# Designing a minibinder against ATP synthase subunit delta

The target is the delta subunit of a bacterial ATP synthase, from the Terrabacteria group. The site is mostly helical, with a leucine-rich surface, exposed glutamates and a few loops. Structures and outcomes here are computed rather than measured, with each effect judged by comparing modelled interfaces.

Target sequence: MPTRSSSTRRFERWRLVGAAAKRYARAIFELAEEEKKVDQWSQRLELVRQILANEQVRQVVRNPSIPTEERVAFVEKLDLPGLGAEGLNLLRLLVSNHRVDQADEIAAEFMSLADEAAGRIRATATTAVELSAADRDGFAKDLSAGIGKDVRLEVSVDPAILGGLVLQIGDRLLDASVAGRLQQLRRQVVTR

The starting binder, 63 residues long: DAERFARMSPREQIKEQIRTGYPLRASEEAFQRLVARNGDEARELIRDVMPEFGFSEAARRAQ

Predicted starting complex, target first:
């Protein structure tokens, strides 16, 4: 009977990737605060993210047959309005250090830092169907009024909740979904 | 210079690279090598990608 015990090493290496993305986001955020351009940097990060998500761009910047300097030379030509010199330098840095696939994580962490610094509360609403922009804005405004702080609302769609919503604000969870209410009624009726 | 850069912390190095572009800028020779490898396809790719982001050629050329 063979015995094996070597599977745990794979999970330990996995955890280090997130730390690097956080380091980049922290550095960018500190620079943005020093420049008093946090909102501008949010827009720059969105442009960088969109450029690096473009499939034609990815065929160059992720191609192992293209030397790194040539990949950087390519992206330097994508100097879009709104990037500015510093935004273009970030694009160069991510390509040069082979971090093009971490752009989404870096941007998300930057936004988290910006919200924290502004005193905004992050809320996540899960709904069964997509909300209109007007409904999303109205809900965010109602939450802000009720809490007394600015709320940045993110919405995701999960048809499995059947209807209603699940709302997370900070570390608090409110389950007002149809799926959750049916589960609750089941427990009350069956009475174990 | 390179000595001052090497003495910075990793976070300071990231900030300096973003602020200045040192030592990230590619050479024109590197771009010409990319073009030689792929011919006009590389130039056409750049031309085709710029409109997808909604920026006018006139605004870009004013730089």
């Amino acid at each position: 009977m063979p015995t094996r015990s070597s599977s745990t090493r794979r999970f330990e290496r996995w955890r280090l990737v997130g730390a690097a993305a956080k380091r980049y986001a922290r550095a960018i955020f500190e620079l943005a605060e020093e420049e008093k351009k946090v909102d501008q940097w949010s827009q720059r990060l969105e442009l960088v993210r969109q450029i690096l998500a473009n499939e034609q761009v990815r065929q160059v910047v992720r191609n192992p047959s293209i030397p790194t300097e040539e990949r950087v030379a390519f992206v330097e030509k994508l100097d879009l309005p709104g990037l500015g010199a510093e935004g273009l330098n970030l694009l160069r840095l991510l390509v040069s250090n082979h971090r093009v696939d971490q752009a989404d994580e870096i941007a998300a962490e930057f936004m988290s830092l910006a919200d924290e610094a502004a005193g905004r509360i992050r809320a996540t609403a899960t709904t069964a169907v997509e909300l209109s922009a007007a409904d999303r804005d109205g809900f965010a405004k109602d939450l802000s009024a009720g809490i007394g702080k600015d709320v940045r609302l993110e919405v995701s769609v999960d048809p499995a909740i059947l209807g209603g919503l699940v709302l997370q604000i900070g570390d608090r969870l409110l389950d007002a979904s149809v799926a959750g209410r049916l589960q609750q009624l089941r427990r009350q009726v069956v009475t174990r | 210079d390179a000595e001052r850069f090497a003495r910075m912390s990793p976070r300071e190095q990231i900030k300096e690279q973003i602020r200045t572009g040192y030592p990230l800028r590619a050479s024109e020779e590197a771009f010409q090598r990319l073009v030689a490898r792929n011919g006009d396809e590389a130039r056409e790719l750049i031309r085709d990608v710029m409109p997808e982001f909604g920026f006018s050629e006139a605004a870009r050329r004013a730089q």

The binder meets the site with its second, third and fourth helices and adjoining loops. Each variant makes two swaps in the binder and is compared with the running best.

## Helix 4 and its neighbours

The first variant changes threonine 20 to serine and methionine 50 to tyrosine. Thr20 grazes target Asn89, while Met50 rests on target Leu78 and Leu80. Predicted binding is unchanged, so the starting design stays. Ser20 still grazes Asn89 and Tyr50 only brushes target Lys77, suggesting that methionine's packing is dispensable.

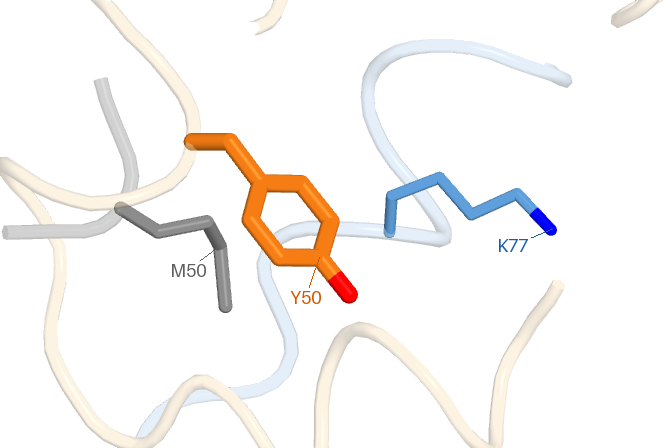
Methionine 50 to tyrosine near target Lys77, with the old binder laid onto the new pose; old side chains are gray, new ones orange and target residues blue. These views use one predicted model apiece and draw its polar contacts as dashes; the description keeps to bonds found in a majority of the models.

Next come methionine 50 to tryptophan and phenylalanine 53 to proline, replacing a ring that lies against target Gln50, Ile51 and Leu80. Predicted affinity holds about level, and neither swap is kept. Trp50 touches Leu80, but Pro53 has no steady contact. The contacts don't explain why that loss costs so little.

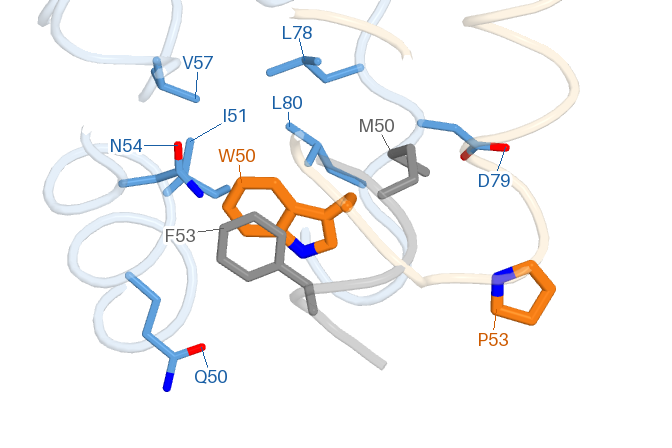
Methionine 50 to tryptophan and phenylalanine 53 to proline, beside target Ile51, Leu78 and Leu80.

Methionine 50 to tyrosine returns with phenylalanine 31 to tryptophan, at a helix 3 position touching target Ala73 and Lys77. The pair is predicted to stabilize the complex and becomes the running best. Trp31 also reaches target Phe74, and Tyr50 settles on target Leu80 and Pro81. The larger ring at 31 may fill its space better, though neither swap is tested alone.

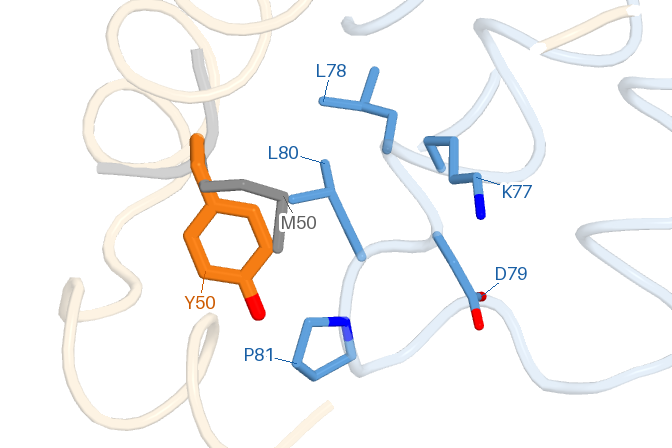
Methionine 50 to tyrosine beside target Leu78, Leu80 and Pro81.

Another variant changes asparagine 38 to tyrosine and aspartate 48 to asparagine. Asn38 has no stable partner, and Asp48 skims target Gln56. Predicted binding hardly moves, and the running best stands. Tyr38 finds target Ile66 while Asn48 still skims Gln56, so an added contact need not bring a gain.

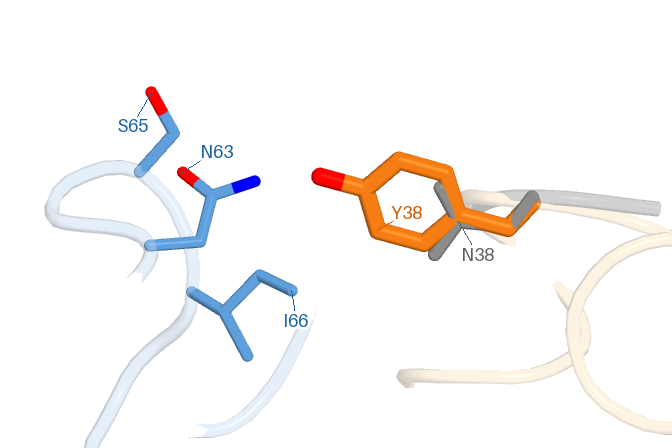
Asparagine 38 to tyrosine near target Asn63, Ser65 and Ile66.

## The loops and flanking helices

Proline 23 to glycine, at a position with no lasting target contact, is paired with phenylalanine 55 to tyrosine, whose old ring sits on target Leu80 and Pro81. Predicted affinity is higher, and both are carried forward. Tyr55 keeps that packing and hydrogen-bonds to the backbone of target Gly82. Binder Leu24 now reaches target Asn89. Either the new hydroxyl or a more flexible loop could be responsible.

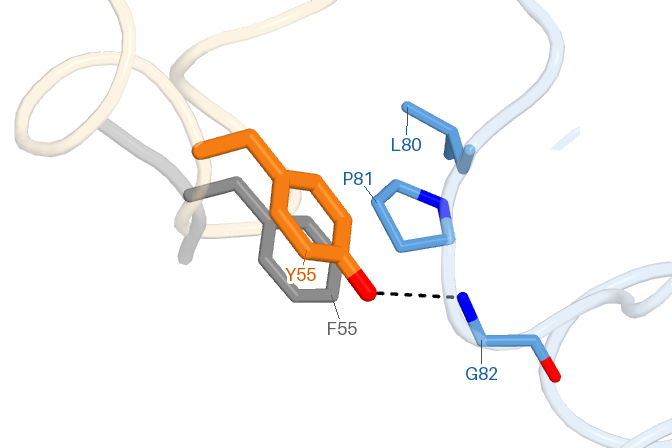
Phenylalanine 55 to tyrosine beside target Leu80, Pro81 and Gly82.

Now leucine 24 to methionine joins glutamate 28 to alanine. Leu24 nestles against target Asn89, Arg92 and Leu93, and Glu28 forms a salt bridge with target Lys77. Predicted binding is reduced, so both are dropped. Met24 keeps the same partners, but Ala28 has none. The missing bridge is a plausible cause, as is methionine's greater flexibility.

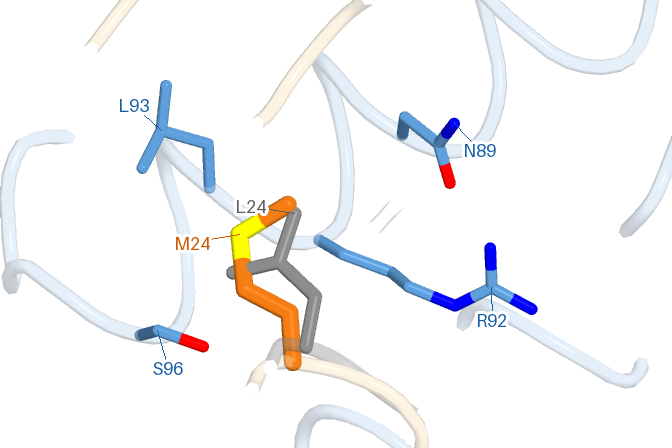
Leucine 24 to methionine among target Asn89, Arg92, Leu93 and Ser96.

The following swaps are arginine 25 to glutamate and arginine 37 to tryptophan. Arg25 sits near the like charge of target Arg92, while Arg37 pairs with target Glu70. Predicted affinity is far lower, and the variant is discarded. It cannot be placed confidently on the target, so its contacts are unknown. Tryptophan cannot form the salt bridge, which may outweigh any relief of repulsion at 25.

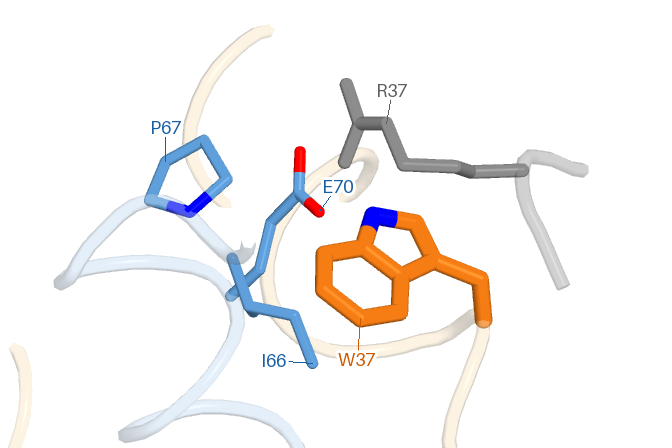
Arginine 37 to tryptophan near target Ile66, Pro67 and Glu70, with the variant laid onto the earlier design's pose.

Arginine 19 to isoleucine comes with leucine 24 to tyrosine. In the running best, Arg19 only brushes target Leu31, Glu86 and Asn89, and Leu24 holds its patch around Leu93. Together they are predicted to destabilize the complex severely and are left behind. Ile19 meets Leu31, Tyr24 loses Asn89, and distant Tyr55 loses its hydrogen bond. A ring may fit poorly at 24, or the charge at 19 may matter.

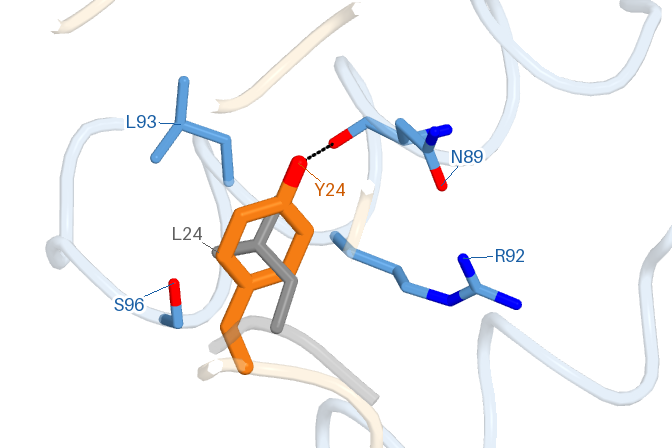
Leucine 24 to tyrosine beside target Asn89, Arg92, Leu93 and Ser96.

## Helices 3 and 2

Alanine 30 to glycine and arginine 33 to leucine both face target Glu69 and Glu70, which Ala30 lies against and Arg33 binds through salt bridges. Predicted binding falls sharply, and the running best remains. Gly30 makes only faint contact, Leu33 merely leans on Glu70, and binder Glu28 loses its bridge too. Leucine cannot complement this acidic patch, and glycine tends to weaken helices, so both may contribute.

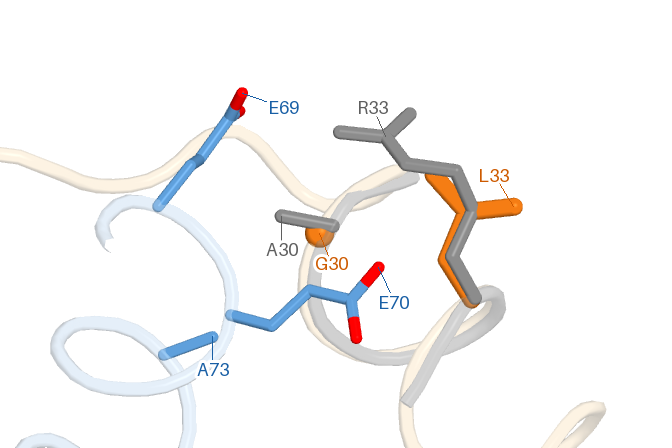
Alanine 30 to glycine and alongside it arginine 33 to leucine, facing target Glu69, Glu70 and Ala73.

On helix 2, the swaps are proline 10 to asparagine and glutamine 17 to phenylalanine. Pro10 grazes target Arg23, and Gln17 rests on target Leu93. This variant has lower predicted affinity and is set aside. Both positions keep their partners, but binder Ile18 loses Leu93 and Leu24 loses Asn89. The ring may crowd its neighbours.

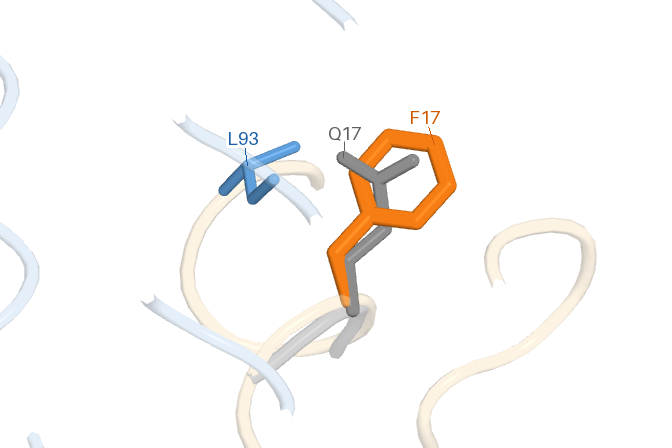
Glutamine 17 to phenylalanine against target Leu93.

## Around the central loop and helix 4

Proline 10 to glycine accompanies leucine 24 to aspartate, again altering the contacts with target Arg23 and the Leu93 patch. The changes are predicted to destabilize the complex and are not kept. Gly10 still grazes Arg23. Asp24 makes a backbone hydrogen bond to target Arg92 but gives up leucine's packing, and binder Ile18 loses Leu93. A short, charged side chain probably covers this patch poorly.

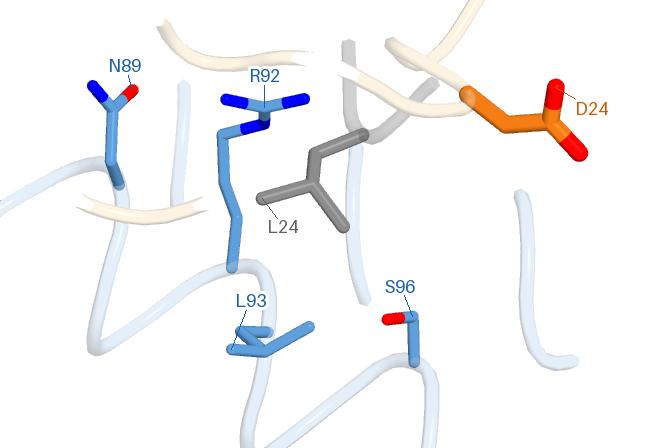
Leucine 24 to aspartate near target Asn89, Arg92, Leu93 and Ser96.

Then come leucine 34 to glutamate and phenylalanine 53 to tyrosine. Leu34 touches target Ile66, Glu70 and Phe74, while Phe53 touches target Leu47, Gln50, Ile51 and Leu80. Predicted binding is reduced, leaving the running best in place. Glu34 bridges to target Lys77, but binder Glu28 loses that partner and Arg33 loses Glu69. Tyr53 shifts to Leu80 and Pro81. Charge in a largely nonpolar spot may disturb the fit.

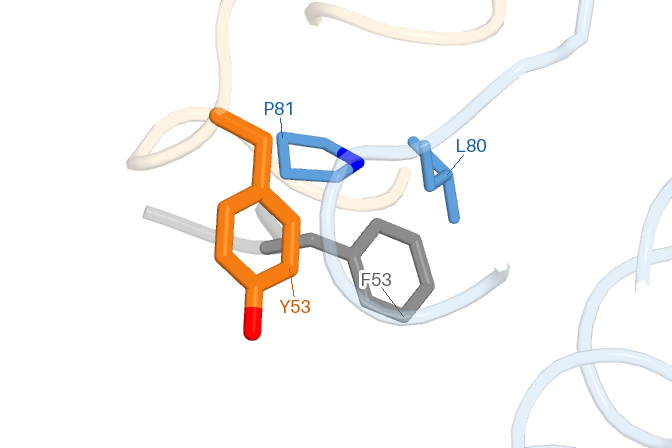
Phenylalanine 53 to tyrosine beside target Leu80 and Pro81, with the old binder laid onto the new pose.

Alanine 26 to glutamate is tried with valine 49 to tyrosine. Ala26 touches target Val72 and Ala73, with a backbone hydrogen bond to Glu76, and Val49 meets target Asn54, Gln56, Val57 and Leu78. Predicted affinity drops, so neither survives. Tyr49 spreads to Ile51 and Leu80, and Glu26 presses on target Glu69, which loses its hydrogen bonds to binder Ser27. Added bulk or adjacent negative charges could be the cause.

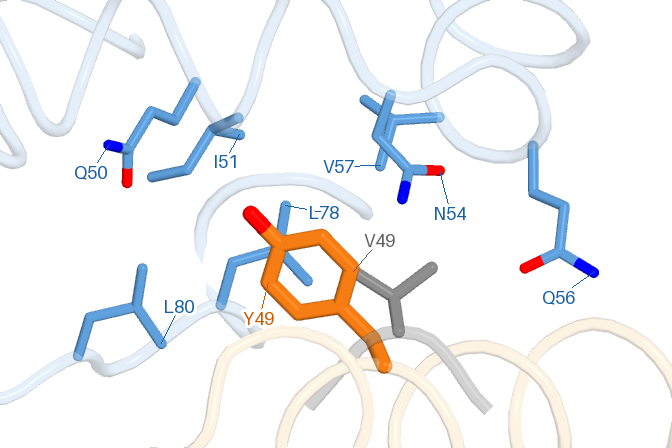
Valine 49 to tyrosine among target Ile51, Asn54, Val57, Leu78 and Leu80.

Leucine 24 to tyrosine reappears with alanine 26 to glycine, altering the loop's contacts with target Leu93 and Val72. Predicted binding is again reduced, and the pair is dropped. Tyr24 moves to target Ser96, while Gly26 retains only the backbone bond to Glu76. The loop appears to lose both nonpolar footholds.

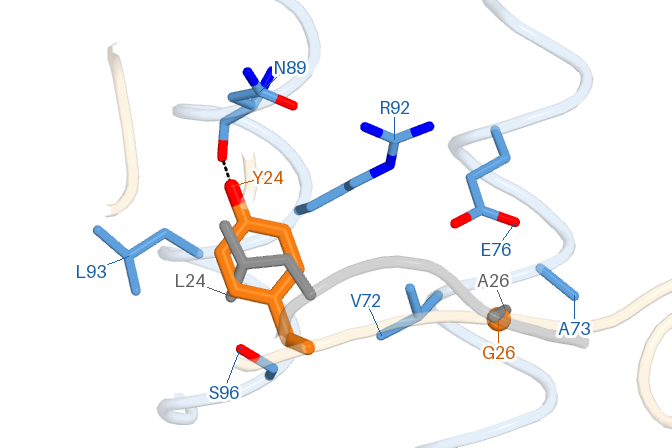
Leucine 24 to tyrosine and alanine 26 to glycine, near target Val72, Glu76, Leu93 and Ser96.

On helix 4, aspartate 48 to glutamate joins tyrosine 50 to arginine. Asp48 skims target Gln56, and Tyr50 lies on target Leu78 and Leu80. These swaps are predicted to stabilize the complex, making a new running best. Glu48 now packs against Gln56, and Arg50 hydrogen-bonds to the backbone of target Lys77 and Leu78. Arginine may suit the free carbonyls at this helix end, though the swaps' effects cannot be separated.

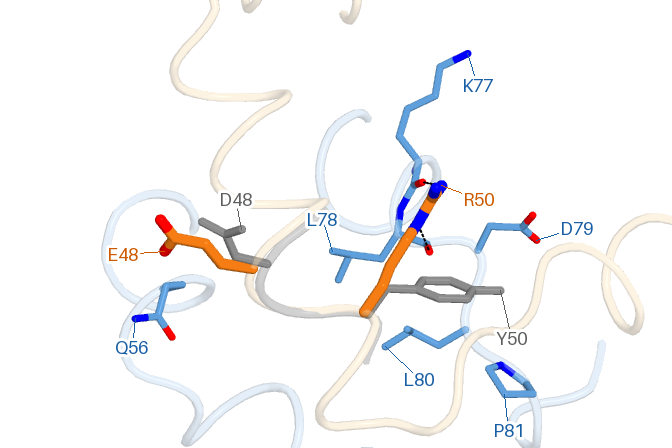
Tyrosine 50 to arginine and aspartate 48 to glutamate, near target Gln56, Lys77 and Leu78.

Glutamate 48 to arginine replaces that partner of target Gln56, while glutamine 63 to serine changes a terminus with no steady contact. Predicted affinity is essentially the same, and the running best stays. Arg48 also rests on Gln56, suggesting that charge matters little here.

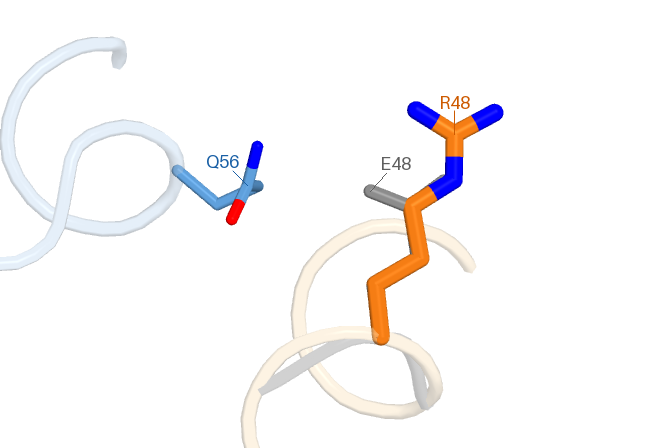
Glutamate 48 to arginine beside target Gln56.

## What this target wants

The best design carries Gly23, Trp31, Glu48, Arg50 and Tyr55. It has a confidently modelled interface and much higher predicted affinity than the start.

Its sequence: DAERFARMSPREQIKEQIRTGYGLRASEEAWQRLVARNGDEARELIREVRPEFGYSEAARRAQ

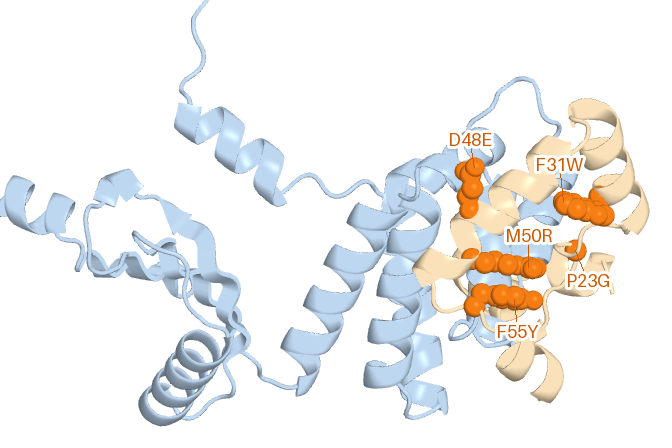
The final complex, with the target pale blue, the binder pale orange and side chains that differ from the start as orange spheres.

Because swaps come in pairs, lessons about single positions are inferences. The predictions favor a nonpolar core of binder Ile14, Ile18, Leu24, Trp31, Leu34, Leu45, Ile46 and Val49, much of it covering target Leu93, Phe74 and Leu78. Every variant replacing Leu24 has lower predicted affinity, as do both replacing the small Ala26.

Around this core, they favor complementary charges: binder Arg33 and Arg37 at target Glu69 and Glu70, Glu28 at target Lys77, and the untested Arg11 and Lys15 at target Glu30 and Glu34. Positions 48 and 50 are more tolerant, with a long side chain at 48 and a hydrogen-bond donor at 50 in the best combination. Gly23 and Tyr55 are favored together, although Tyr55 ends up against target Asp79 rather than Leu80 and Pro81.

The predictions argue against removing the helix 3 salt bridges, putting negative charge at 24, 26 or 34, and introducing rings at 17, 24 or 49.